The target is small ribosomal subunit protein uS9 from Amoebophilus asiaticus.

Target sequence: MEIINAVGRRKTSIARIYLSNGKGDISINKTSLEKYFPSEAIITLVKQPLQQIEAIDQYDIKINVKGGGFKGQAEAVRLGIARALCEVNPSFRPSLKKEGFLTRDSRMVERKKYGHKKARKSFQFSKR

Starting antibody Fv: VH: QVQLVQSGAEVKKPGSSVKVSCKASGGNFDEDLISWVRQAPGQGLEYLGEVVPGVDMTNYNKKFKGRVTITADKSTSTAYMELSSLRSEDTAVYYCARSKITDDYNKHSDLYWGQGTMVTVSS VL: DVVMTQSPLSLPVTLGQPASISCRSSQSIVSYSGTNKLNWFQQRPGQSPRRLIYKASNRASGVPDRFSGSGSGTDFTLKISRVEAEDVGVYYCMQNLGLSATFGQGTKLEIK

All structures and outcomes here come from computational prediction, not measurement, and real binding may differ.

What happens with H:E50N in CDR-H2? (H: and L: mark the antibody's heavy and light chains, each numbered sequentially; target residues have no prefix.) The glutamate lies against M1, E2 and I3 and hydrogen-bonds to the backbone of E2 and I3.

The substitution is predicted to be beneficial, and this becomes the working design. Asparagine keeps only the I3 contact, while H:N59 picks up a bond to the E2 backbone. Removing a negative charge beside the acidic E2 probably outweighs the lost contacts.

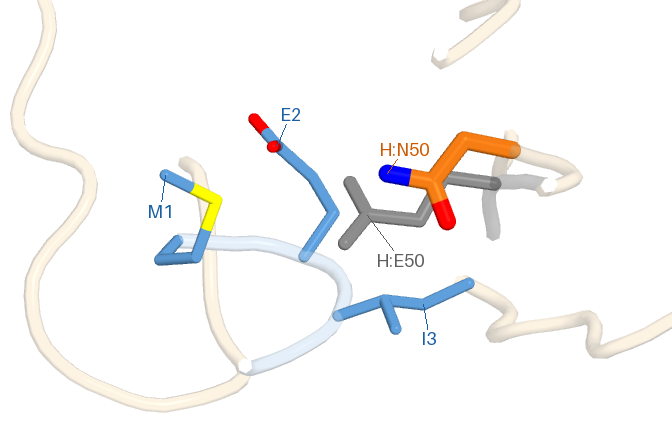
H:E50N beside M1, E2 and I3, with the old side chain gray, the new one orange and target residues blue. Only one of the repeated predictions is pictured each time, with dashes for its possible hydrogen bonds; the description keeps to bonds found in a majority of the models.

Does H:M57A make a difference? This CDR-H2 methionine spreads across I3 and the strand residues Y18 to S20 and D60 to K62.

It is predicted to be neutral, so methionine stays. Alanine reaches only I3, and H:D103 settles against R16. The contacts do not explain why losing so much packing costs so little.

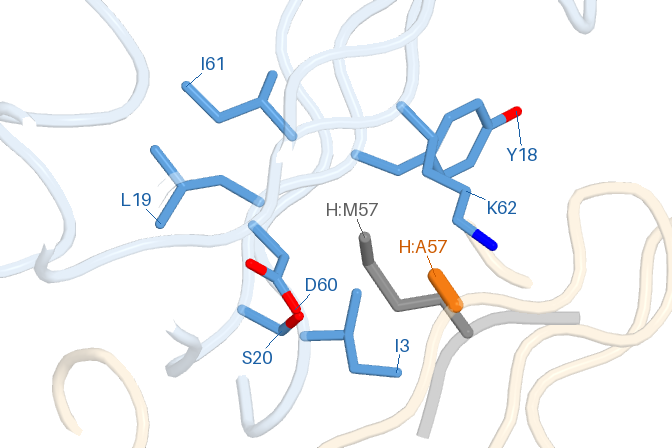
H:M57A with I3, Y18 to S20 and D60 to K62.

How about H:T58A together with H:D103F? In the working design, the threonine grazes I3 and S20, and the CDR-H3 aspartate only brushes N5.

The pair is predicted to be helpful, and both are carried forward. Alanine remains as peripheral as threonine, but phenylalanine lies across N5, A6, V7, R16 and Y18, and the H:T102 backbone bonds to N5. An aromatic ring covering this strand surface is a plausible cause, though this design alone cannot separate the substitutions.

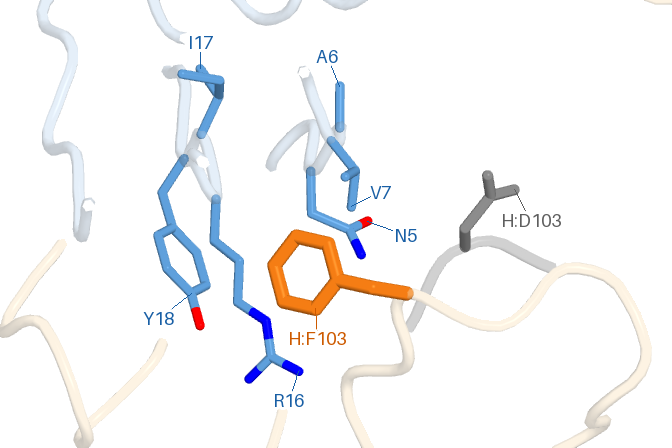
H:D103F with N5 to V7 and R16 to Y18, the old binder overlaid on the new pose.

What if H:N50E is combined with L:S100T in CDR-L3? The asparagine rests on E2, and the serine skims M1 and E2.

This combination is predicted to be deleterious and is dropped. Glutamate touches E2 and I3 and bonds to the I3 backbone, while threonine meets M1 and forms a backbone hydrogen bond with it. The acid near E2 may cost more than these contacts return.

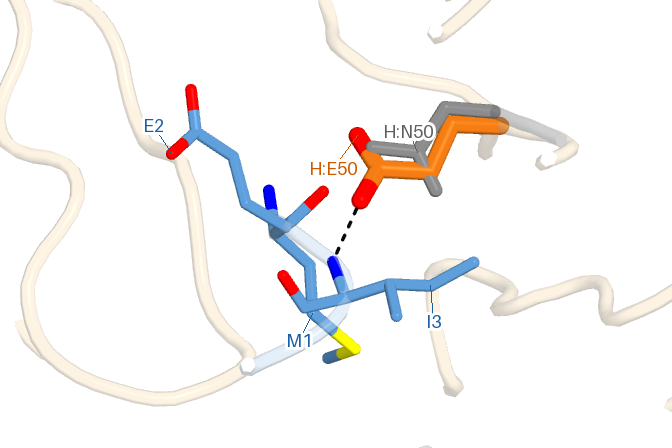
H:N50E beside M1, E2 and I3.

What does H:I101L do in CDR-H3, where isoleucine sits against N5?

The swap is predicted to be harmless but brings no gain, so it is not kept. Leucine touches both N5 and Y18, while L:Y32 shifts from E87 and P90 to R83. Either aliphatic shape seems to serve here.

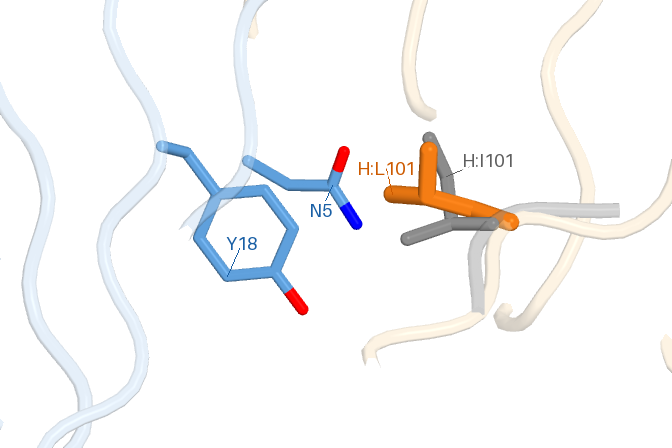
H:I101L with N5 and Y18.

How does H:N50L fare, putting a hydrophobic side chain where asparagine meets E2?

It is predicted to be slightly harmful, and asparagine stays. Leucine contacts E2 and I3, and H:V52 loses Y18. A polar amide may be a better neighbor than a hydrocarbon for the charge and backbone groups of the target's N-terminus.

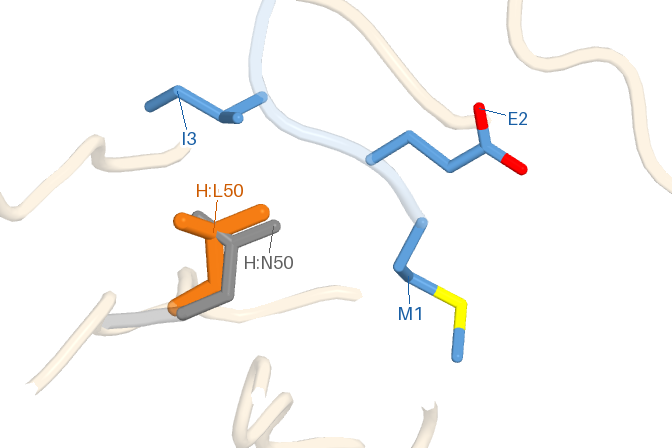
H:N50L beside M1, E2 and I3.

And H:N50E alone, replacing that same asparagine against E2?

This design is predicted to be deleterious and is set aside. Glutamate hydrogen-bonds to the backbone of E2 and I3, but its charge sits close to the E2 side chain, and H:V52 again loses Y18. Repulsion is the likely problem, a reminder that added hydrogen bonds need not improve a design.

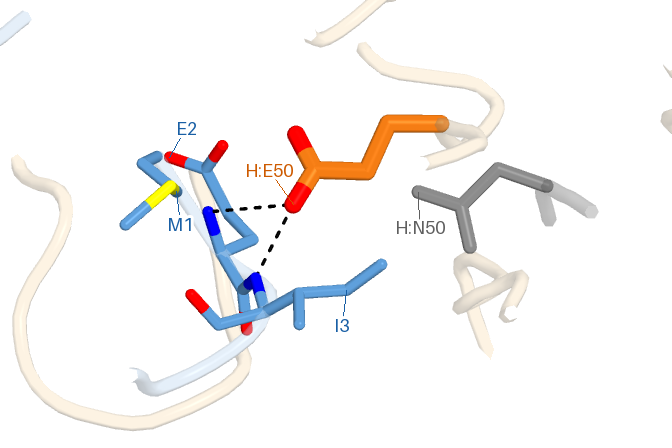
H:N50E with M1, E2 and I3.

What comes of enlarging two neighbors with H:M57W and H:A58I? The methionine covers I3, Y18 to S20 and D60 to K62, while the alanine just reaches I3 and S20.

Together they are predicted to be neutral, and neither is adopted. Tryptophan covers the same strands but not I3, and isoleucine only grazes S20. The backbones of H:V55 and H:D56 lose their bonds to K62 as others form elsewhere, including one from H:N50 to the E2 backbone. Gains and losses may cancel.

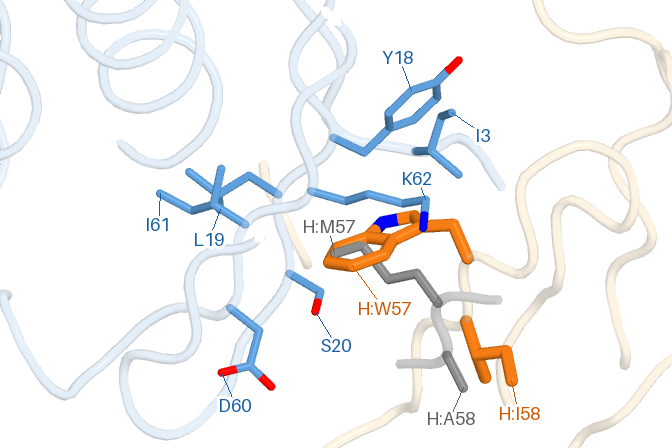
H:M57W and H:A58I with I3, Y18 to S20 and D60 to K62.

Does lengthening an acid with H:D56E matter? This CDR-H2 aspartate hydrogen-bonds to K62 through its backbone.

The change is predicted to be neutral, leaving the working design as it is. Glutamate makes the same bond, as one would expect of a contact that does not use the side chain. H:N59 lets go of S20 and N21, while L:R51 gains a salt bridge with E2.

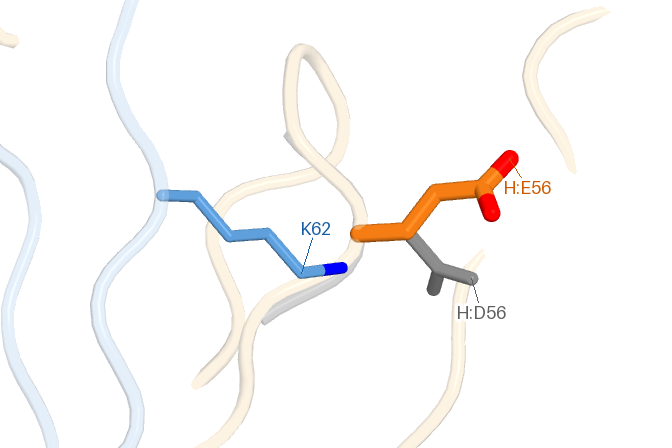
H:D56E next to K62.

What about H:I101N with L:L97I? The heavy-chain isoleucine leans on N5, and the CDR-L3 leucine on P90.

These are predicted to be harmful together and are discarded. Asparagine hydrogen-bonds to N5, but the new light-chain isoleucine has no lasting contact with the target. Both sites give up nonpolar packing, so either could be responsible.

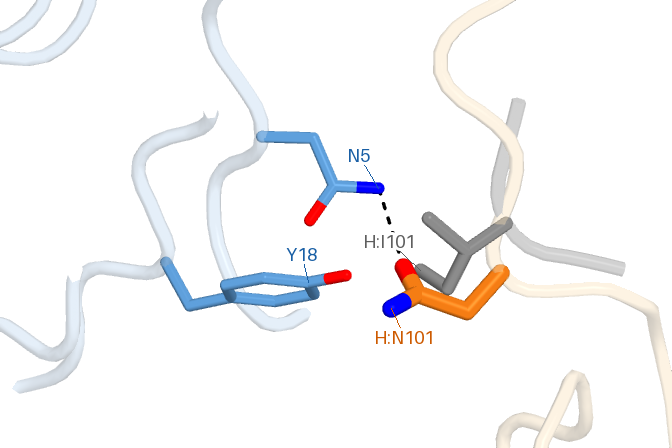
H:I101N with N5 and Y18.

How do H:V55M and H:F103D play out? The CDR-H2 valine touches Y18 and bonds to K62 through its backbone, and the phenylalanine spans N5 to V7, R16 and Y18.

The result is predicted to be strongly deleterious, and neither is kept. Methionine preserves the valine's contacts, whereas aspartate engages only R16, through packing, a backbone hydrogen bond and a salt bridge. Pairing charges apparently cannot replace the ring's broad coverage, although the methionine may share the blame.

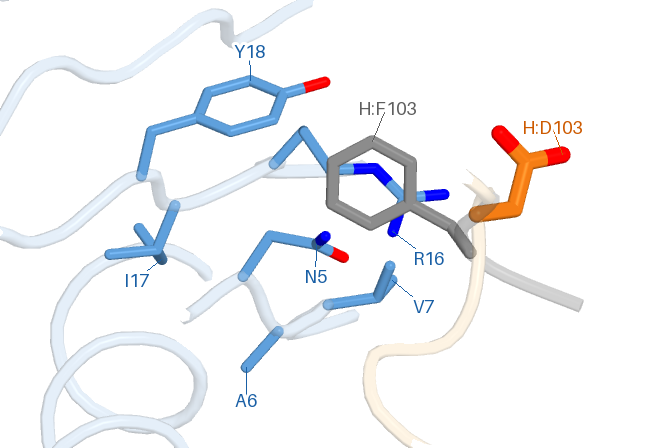
H:F103D with N5 to V7 and R16 to Y18.

What is the effect of L:N96I in CDR-L3, where asparagine lightly touches M1 and E2?

It is predicted to be neutral and is not carried forward. Isoleucine rests against M1, and H:S35 bonds to the M1 backbone. Extra contact with a probably flexible chain end may be worth little.

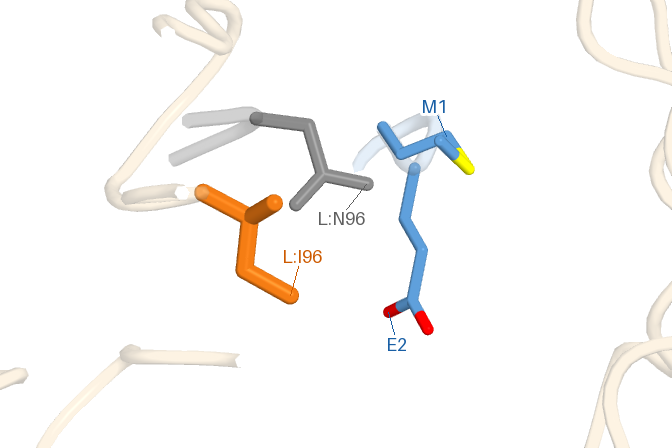
L:N96I beside M1 and E2.

What does H:F103D do by itself, taking the ring off N5 to V7, R16 and Y18?

The substitution is predicted to be harmful, so phenylalanine stays. Here aspartate finds no stable partner, and the bond from the H:T102 backbone to N5 disappears. This isolates the value of H:F103, which likely both covers the strands and steadies its loop.

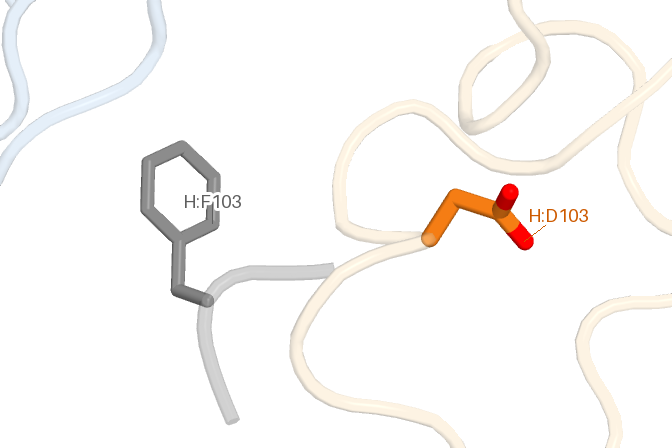
H:F103D, the old binder overlaid on the new pose, with no target residue near enough to draw.

What if H:N50E comes with H:A58T? The asparagine contacts E2, and the alanine sits at the edge of I3 and S20.

Restoring these starting residues is predicted to be deleterious, and the working design stands. The threonine's backbone bonds to S20, while glutamate bonds to the backbone of E2 and I3 and again brings like charges together. Glutamate alone fares similarly, so there is no clear sign that threonine matters.

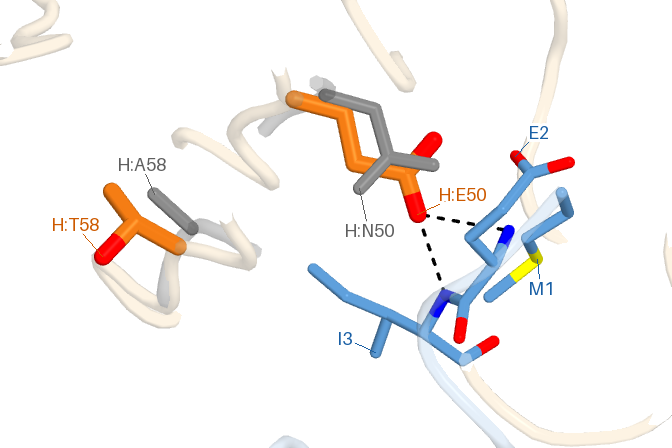
H:N50E and H:A58T with M1, E2 and I3.

How does the interface respond to H:V52Y? This CDR-H2 valine nestles against I3 and Y18.

Tyrosine is predicted to be harmful, and valine is retained. The ring keeps Y18 but loses I3, and L:Y32 trades P90 for R83. A compact side chain probably fits between I3 and Y18 in a way that a large ring cannot.

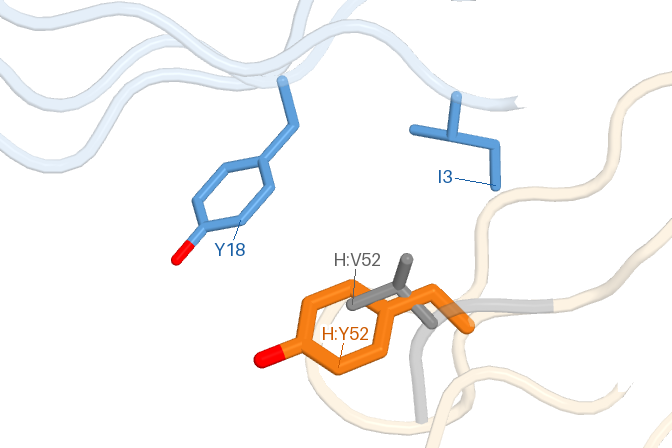
H:V52Y with I3 and Y18.

Does H:T102S change anything? The CDR-H3 threonine uses its backbone to hydrogen-bond with N5.

Removing its methyl group is predicted to be harmless, with no advantage, so threonine stays. Serine keeps the bond, suggesting that backbone placement is what counts here.

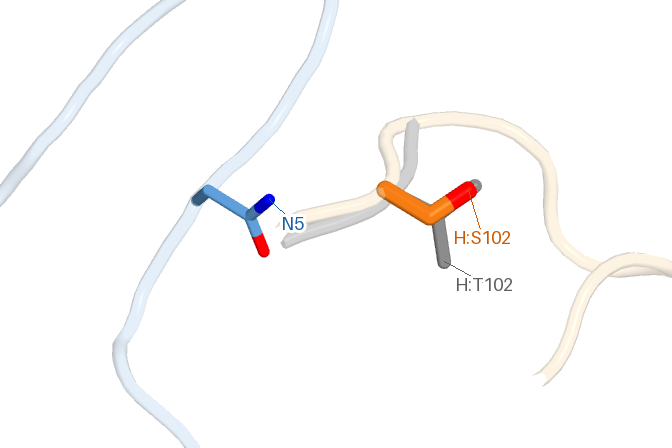
H:T102S next to N5.

What follows from H:N59G, which removes a CDR-H2 side chain? The asparagine lies against I3 and S20 and hydrogen-bonds to N21, including its backbone.

Glycine is predicted to be beneficial and joins the working design. It hardly reaches E2 and I3, but L:L99 now presses against both, and L:S100 forms a backbone hydrogen bond with M1. Removing the side chain may let CDR-L3 close in on the target's N-terminus.

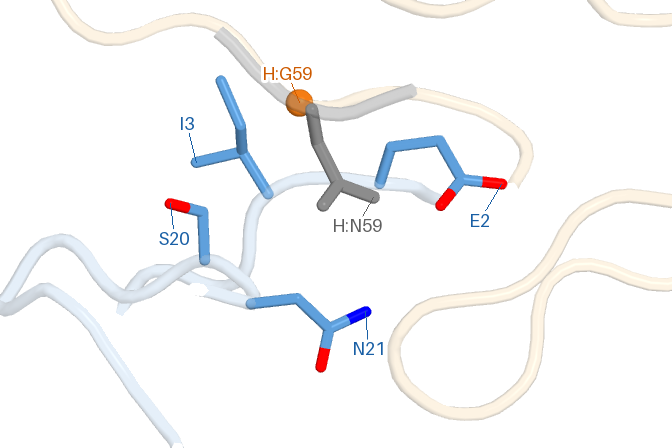
H:N59G with E2, I3, S20 and N21.

What about L:S31D in CDR-L1, where serine makes glancing contact with E87 and P90?

This substitution is predicted to be deleterious and is left out. Aspartate lands near the acidic E87, while H:N50 loses E2 and H:M57 loses S20 and D60. Repulsion at this edge may shift the wider interface.

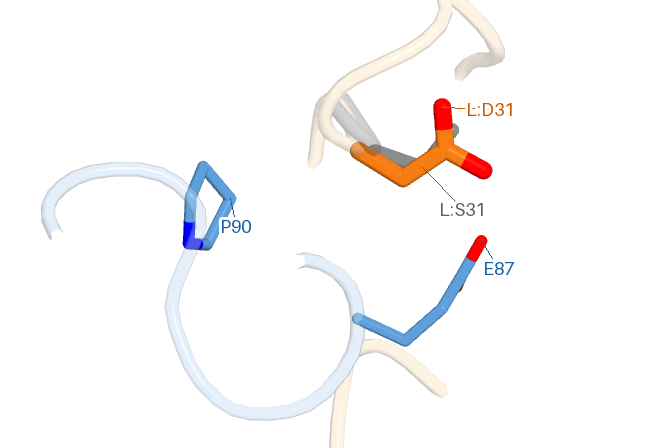
L:S31D beside E87 and P90.

The best design overall carries H:E50N, H:T58A, H:N59G and H:D103F. It is predicted to be far better than the start, and its interface is modelled with confidence.

Final sequence: VH: QVQLVQSGAEVKKPGSSVKVSCKASGGNFDEDLISWVRQAPGQGLEYLGNVVPGVDMAGYNKKFKGRVTITADKSTSTAYMELSSLRSEDTAVYYCARSKITFDYNKHSDLYWGQGTMVTVSS VL: DVVMTQSPLSLPVTLGQPASISCRSSQSIVSYSGTNKLNWFQQRPGQSPRRLIYKASNRASGVPDRFSGSGSGTDFTLKISRVEAEDVGVYYCMQNLGLSATFGQGTKLEIK

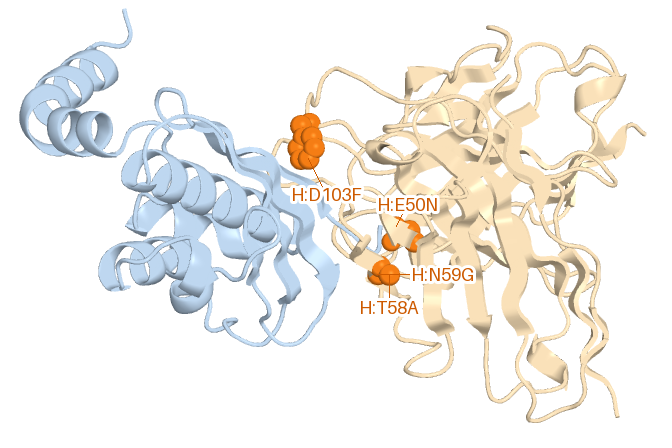
The final complex, with the target pale blue, the binder pale orange and side chains that differ from the start as orange spheres.

The predictions favor a binder that covers the target's strands with nonpolar side chains and meets its N-terminus with uncharged ones. On the strands, that means aromatic H:F103 over N5 to V7, R16 and Y18, and compact H:V52 against I3 and Y18. Near E2, neutral, polar H:N50 is preferred, and H:G59 appears to leave room for L:L99, which stretches from E2 to V88. L:Y32 and L:L97 cover the helical surface around P90, though neither is varied alone.

Other positions look permissive. H:M57 makes broad contact yet tolerates alanine, H:I101 accepts leucine, L:N96 accepts isoleucine, and the backbone bonds from H:D56 and H:T102 survive conservative swaps. The predictions disfavor acids near E2 or E87, aspartate in place of H:F103, and a bulky ring in place of H:V52.